# Reading a minibinder interface, side chain by side chain

We begin with a 64-residue minibinder that lays two helices against a largely helical patch of its target, a metal dependent phosphohydrolase from Desulforamulus reducens.

Here is the target: MNQMVLNRAIELIKPCPGLFDHAQDVARLVFNVAGTLGLDTSTLKTAALVHDVGKCTWPKELHIRYPLQPEDLKIIRTHPVIGEKILCDLWPDIPKKIRELVRWHHERPGGLGYPDQLHNPSIEVLVLASCDVFSAITSDRPYRVGTFPISEALMEVAKFAPPQIVAALADAVLKRCVNY

And here is the starting design: SKREERIEELIREHHASARIVFELFRIYNKTTSGLDKKKVYKAAQEEALIIIAILQEIIDLKNQ

Co-folded model of the target and the binder:
């Protein structure tokens, strides 16, 4: 069953510092953004929860290292492919769209991402990528100094994301702020 | 309070600008001219930047 696979993937990421909190934050953001844009919220939420499962093979110190070394980038860039493989092993009937979202969540327009240098990543890929970037920039992390302004985080997303995604993400952030 | 009244005004402006972005994207999808598509996309980008500025002002006021 889908839930059993999801639970197994979550158990792989829980020991990694900050990774489960990050996955949950991204899942909440994509749920709202997808809803605003009329996209499949269940698919994007599931992909968000498991998108970083490939990091479960990292040395513990890599999860908290600052500043990153050039050699670290080689390891970091493998996690989408490794994550896809882990999920395919756990979930033989994994929906193609979830598998692709996990593999491609670091793709950027114009072939500027990895692992496949997709020139025109789908809107779902870009939604996941945008929420992932926003969450990474704005979350509390070990060794983080100061807070990153929300506008600067959204401006980083705006460098690659289409404007309707930026607007939907800003709306998701607004809902978070108003309700508190 | 005046601060809360300003925040509610900014929320309305945020939603108004968001509706503009979504309508511009609807137009973008229906537009067949490459030059016209570029103009509409750029207008949507500019409006998205306004949304970001409004949102930051709301957050700043809430943190006072």
């Amino acid at each position: 069953m889908n839930q059993m696979v999801l639970n197994r993937a979550i158990e792989l990421i829980k020991p990694c510092p900050g990774l489960f909190d990050h996955a949950q934050d991204v899942a909440r953001l994509v749920f709202n953004v997808a809803g605003t844009l009329g996209l499949d919220t269940s698919t994007l939420k599931t992909a968000a929860l498991v998108h970083d499962v490939g990091k479960c093979t990292w040395p513990k110190e890599l999860h908290i290292r600052y500043p990153l070394q050039p050699e670290d980038l080689k390891i970091i860039r493998t996690h989408p492919v490794i994550g896809e493989k882990i999920l395919c092993d756990l979930w033989p009937d994994i929906p193609k769209k979830i598998r692709e979202l996990v593999r491609w969540h670091h793709e950027r327009p114009g072939g500027l991402g990895y692992p496949d240098q997709l020139h025109n990543p789908s809107i779902e890929v870009l939604v996941l990528a945008s929420c992932d970037v926003f969450s990474a920039i704005t979350s509390d992390r070990p060794y983080r100094v100061g807070t990153f302004p929300i506008s600067e985080a959204l401006m980083e997303v705006a460098k690659f994301a289409p404007p309707q995604i930026v607007a939907a993400l800003a709306d998701a952030v607004l809902k978070r702020c108003v309700n508190y | 309070s005046k601060r809360e009244e300003r925040i509610e005004e900014l929320i309305r402006e945020h939603h108004a600008s968001a509706r503009i972005v979504f309508e511009l994207f609807r137009i973008y999808n229906k537009t067949t001219s490459g030059l016209d598509k570029k103009k509409v996309y750029k207008a949507a980008q500019e409006e998205a930047l306004i949304i970001i500025a409004i949102l930051q002002e709301i957050i700043d006021l809430k943190n006072q």

Every structure and outcome we discuss is a prediction from modelling, not a measurement.

The binder's first helix sets H14 against target A170, D171 and L174, while V21, F22 and F25 gather around the target's P163 to A168 stretch. Its second helix runs from target P163 toward I150, presenting the nonpolar A48, I52, L55 and I59, along with a hydrogen-bonding Q56.

Residues numbered above 64 belong to the target, as do T36 and L37; the others are the binder's. Each variant is built on, and compared with, the best design so far, which we call the reference.

## 1. F25Y

F25Y performs about like the reference in silico, so we keep phenylalanine. F25 rests on target Q164, and tyrosine extends that contact to P162 and P163. Touching more of the target brings no predicted benefit here.

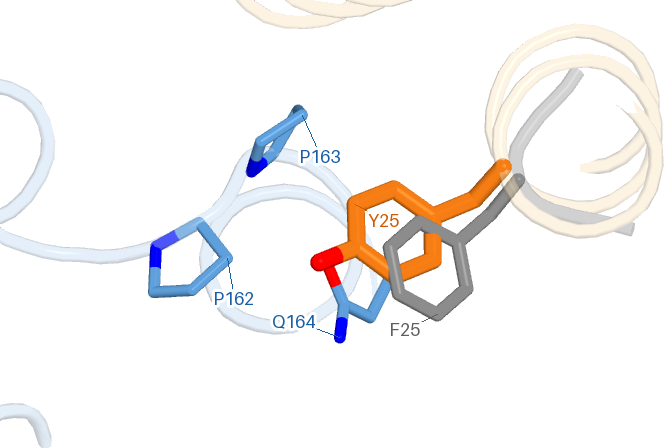
F25Y beside target P162, P163 and Q164, with the old side chain gray, the new one orange and target residues blue. The close-ups each come from a single predicted structure, whose polar contacts are dashed; the text counts only contacts that most of the models share.

## 2. Q56N

Q56N is computed to be roughly neutral, and the reference stays. Glutamine hydrogen-bonds to target S151 and the backbone of I150 and S151; the shorter asparagine simply lies against T147 and S151. New contacts, binder I52 with M155 and binder K62 with V178, may compensate.

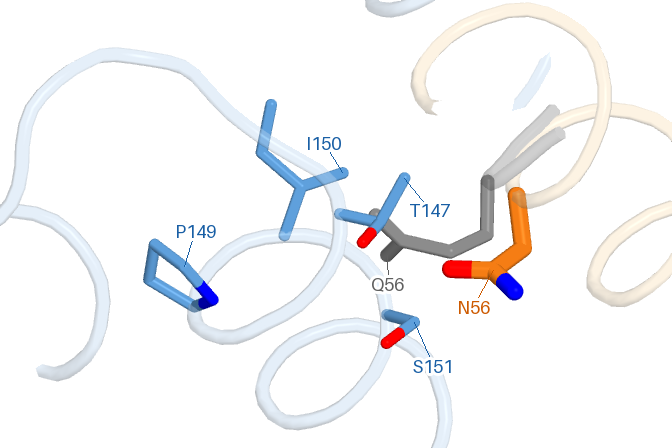
Q56N near target T147, P149, I150 and S151.

## 3. F22I+I59L

The pair F22I+I59L underperforms in silico and is dropped. F22 spans target T36, Q164, A167 and A168, whereas isoleucine finds no lasting partner. L59 preserves the contacts with I150 and C177. Elsewhere, I52 gains M155 and Q56 loses its bond to the S151 backbone. The missing ring is our likeliest suspect, though this variant cannot isolate it.

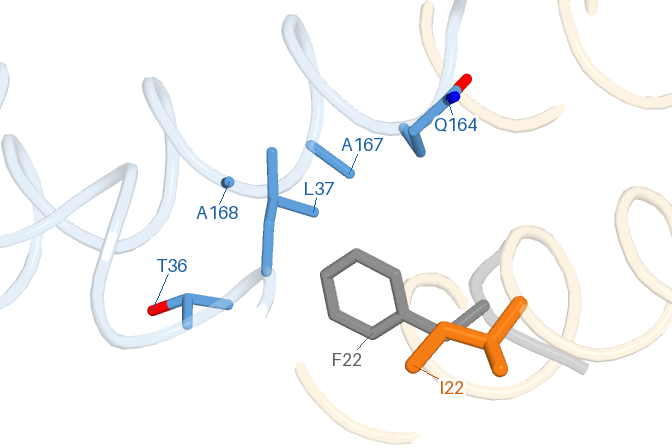
F22I with target T36, L37, Q164, A167 and A168.

## 4. V21A+F22L

V21A+F22L is computed to be strongly unfavorable, and we keep neither change. Valine sits on target P163 and A167, but alanine only grazes A167. Leucine at 22 merely brushes T36, L37 and Q164. Shrinking both neighbors probably loosens the first helix's fit.

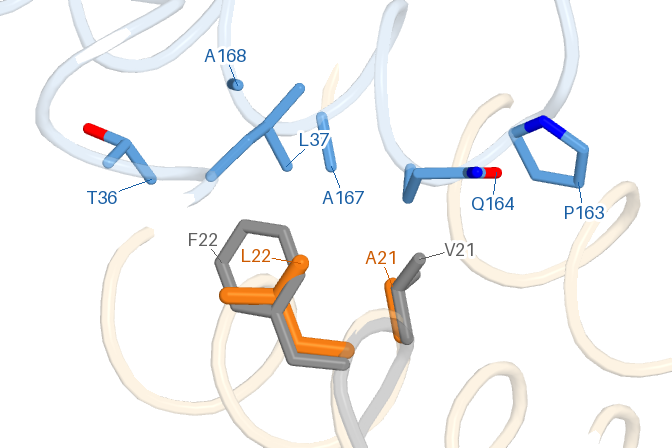
V21A+F22L facing target T36, L37, P163, Q164 and A167.

## 5. L49H+L55Q

With L49H+L55Q, the design underperforms in silico, so the reference holds. Position 49 still meets target M155. L55 covers A170, V173 and L174; glutamine retains V173 and hydrogen-bonds to the A170 backbone, but leaves L174. Binder I11 and I58 also lose L174, and Q56 its S151 backbone bond, while I52 gains M155. A polar amide may suit this greasy patch poorly.

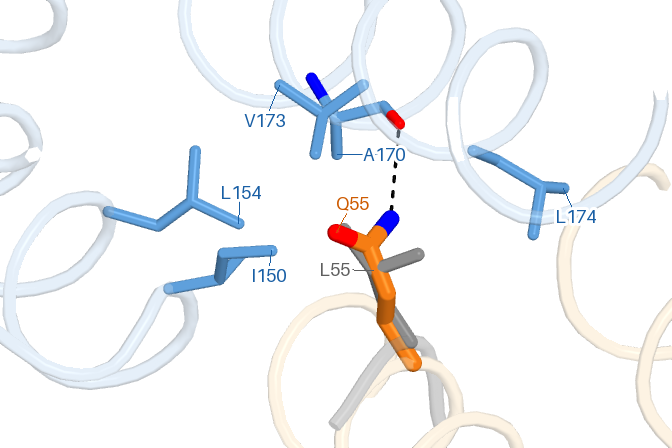
L55Q among target I150, L154, A170, V173 and L174.

## 6. H14F+I59V

H14F+I59V outperforms the reference in silico and replaces it. Phenylalanine meets the same target residues as histidine: A170, D171 and L174. The smaller V59 keeps I150 but gives up C177. A more hydrophobic ring plausibly suits A170 and L174, but we cannot divide the credit between the changes.

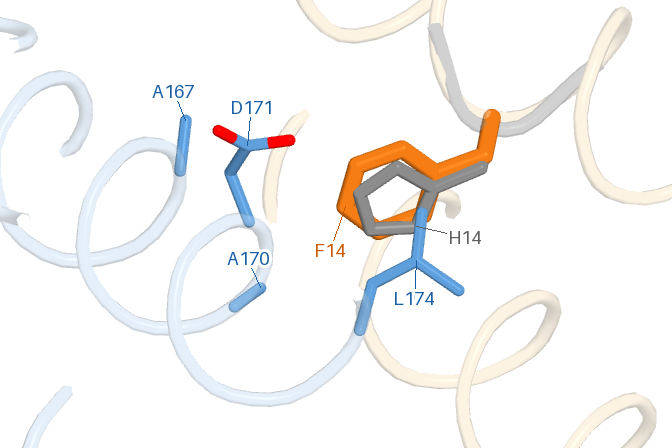
H14F beside target A167, A170, D171 and L174.

## 7. I52L+Q56H

I52L+Q56H comes out about level in silico and is not carried forward. Leucine at 52 retains target L154 and V166 but leaves S151. Histidine at 56 still hydrogen-bonds to S151 and touches T147, without glutamine's backbone bonds. Binder V59 picks up C177, so gains and losses may cancel.

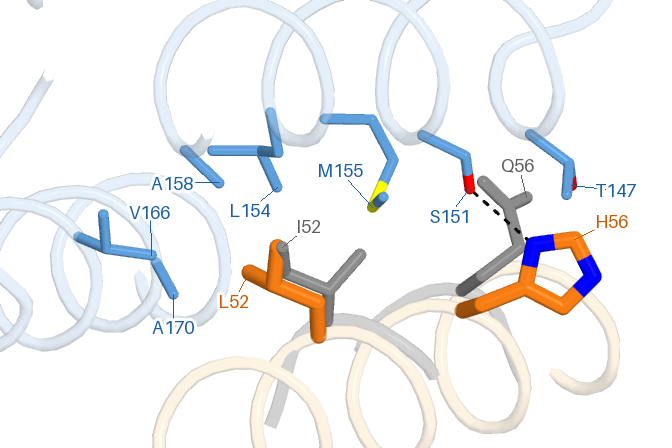
I52L+Q56H around target T147, S151, L154 and V166.

## 8. V21A+K62A

V21A+K62A is computed to be unfavorable, and we set it aside. Again, A21 trades valine's seat on target P163 and A167 for a glancing touch of A167. K62 only skims C177 and V178, and alanine there makes no stable contact. That points toward the lost valine, without proving it responsible.

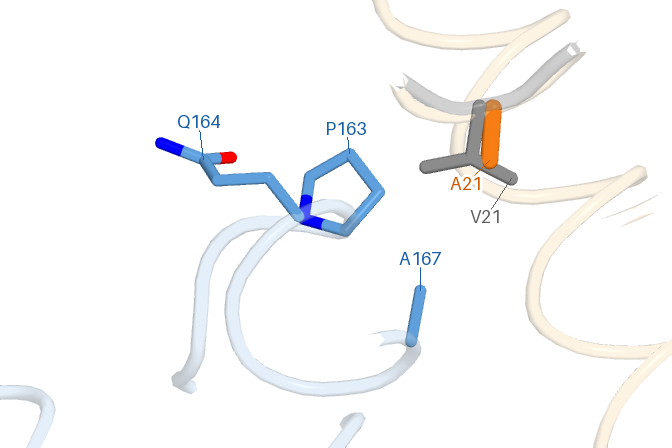
V21A next to target P163, Q164 and A167.

## 9. F25I+L55M

For F25I+L55M, the computed result is essentially a tie, leaving the reference in place. I25 keeps target Q164 and adds P163. Methionine holds V173 and L174 but lacks leucine's contacts with I150 and A170, and binder I11 slips off L174. A flexible, nonpolar chain seems acceptable at 55.

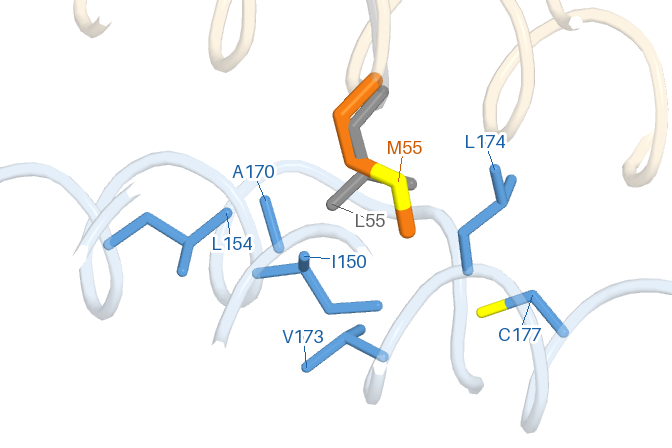
L55M among target I150, A170, V173 and L174.

## 10. F25N

F25N is computed to be favorable, and this variant becomes the reference. Where phenylalanine only leans on target Q164, asparagine also hydrogen-bonds to it. Amides can both donate and accept such bonds, making them natural partners. That probably explains the gain, since tyrosine and isoleucine add only packing in variants that stay level.

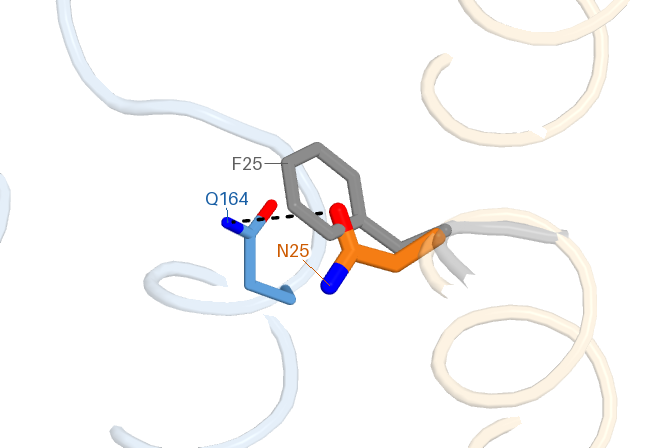
F25N beside target Q164.

## 11. F22I

On its own, F22I underperforms in silico, so F22 stays. The ring's contacts with target T36, Q164 and A167 disappear with nothing steady in their place, and binder I11 loses L174. Now we can assign the cost to this change: the shorter, branched isoleucine apparently cannot bridge those target residues.

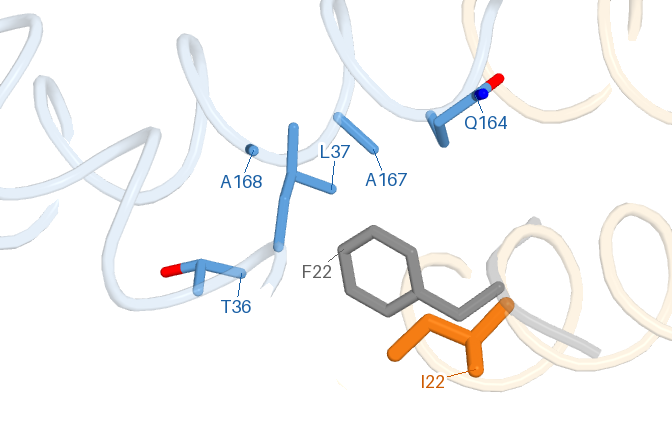
F22I facing target T36, L37, Q164, A167 and A168.

## 12. L55F

L55F underperforms by a wide margin in silico and is discarded. Leucine contacts target I150, A170, V173 and L174; phenylalanine swaps A170 for L154. Binder H15 gains a hydrogen bond to D171, but I11 loses L174, V59 loses I150, and Q56 loses its S151 backbone bond. The rigid, bulky ring may push its neighbors off the target.

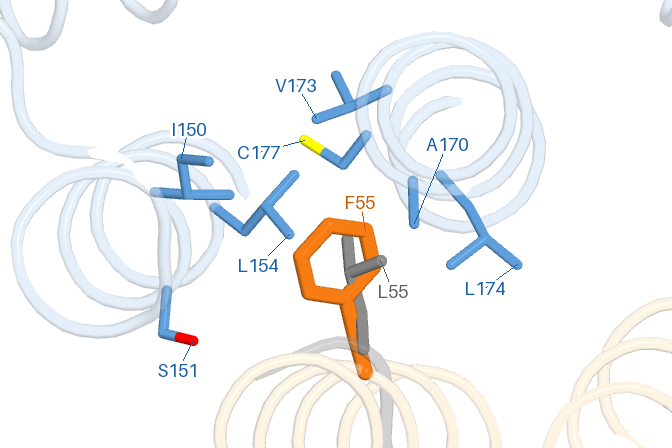
L55F among target I150, L154, A170, V173 and L174.

## 13. F22L+A48S

F22L+A48S is computed to be highly unfavorable, and the reference stands. Leucine replaces the ring's packing with faint contacts to target L37 and Q164. Serine keeps alanine's partners, P163 and V166, though it brings a hydroxyl to a nonpolar spot. Both F22L variants fall sharply, which implicates that change, but each carries another change too.

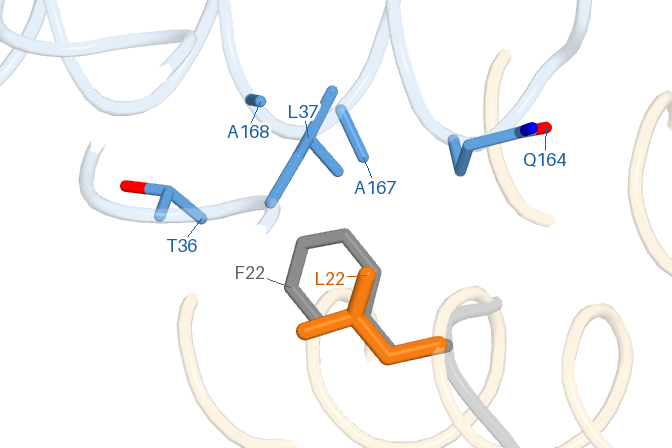
F22L with target T36, L37, Q164, A167 and A168.

## 14. L35V+I51T

L35V+I51T makes little difference in silico, and neither change is retained. Binder position 35 has no persistent target contact with either side chain. I51 rests on target A167, whereas threonine just brushes A170, and binder V21 loses Q164. Position 51 therefore looks fairly forgiving.

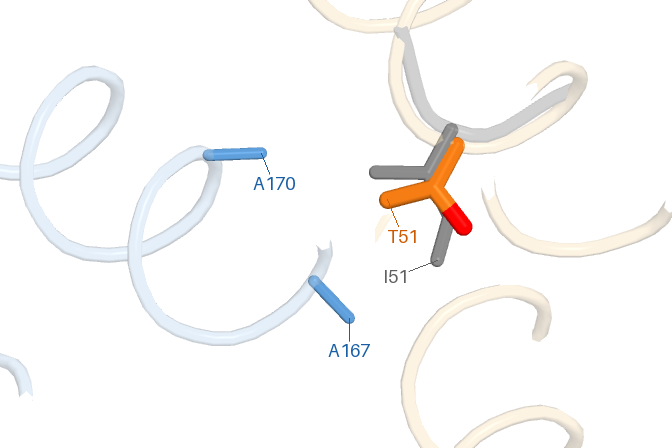
I51T near target A167 and A170.

## 15. L49A+Q56N

L49A+Q56N is computed to be about neutral, so the reference is unchanged. Alanine gives up leucine's contact with target M155. Asparagine loses glutamine's hydrogen bonds to S151 and scarcely reaches T147 and S151. The contacts do not explain why these losses cost so little.

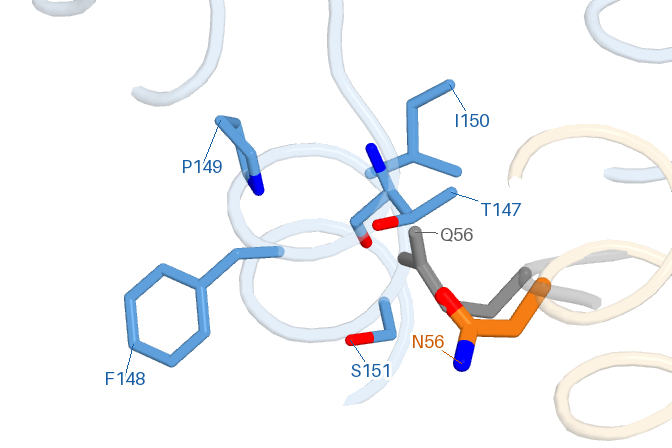
Q56N alongside target T147, F148, P149, I150 and S151.

## What this target wants

Our best design carries H14F+F25N+I59V. It far outperforms the starting design in silico, and its interface is predicted with confidence.

Here is its sequence: SKREERIEELIREFHASARIVFELNRIYNKTTSGLDKKKVYKAAQEEALIIIAILQEIVDLKNQ

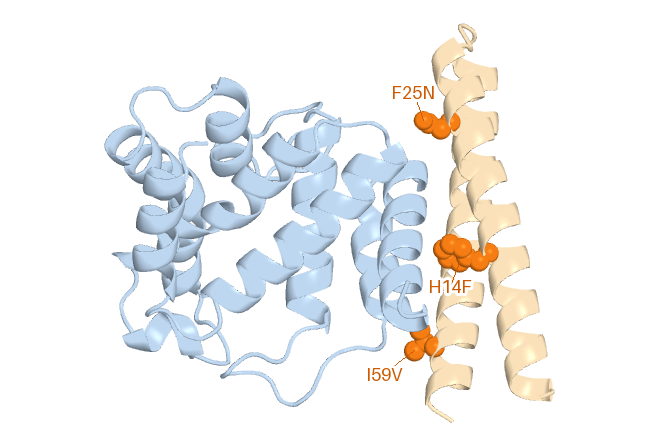
The final complex, with the target pale blue, the binder pale orange and the side chains changed by H14F+F25N+I59V as orange spheres.

The predictions favor a closely fitted nonpolar face with a well-placed polar partner. On the binder's first helix, that means phenylalanine at 22 bridging target T36, Q164 and A167, probably valine at 21, and asparagine at 25 bonding to Q164. Phenylalanine at 14 is favored together with valine at 59.

On the second helix, they favor a nonpolar chain of leucine's size at 55, against target V173 and L174, with methionine apparently tolerated. A48 and I52 cover V166. Positions 49, 51 and 56 appear more permissive, even where a change removes hydrogen bonds.

For predicted binding, avoid trading the ring at 22 for a branched chain or putting phenylalanine at 55. Be wary too of alanine at 21, serine at 48 and glutamine at 55, though that evidence comes only from paired changes.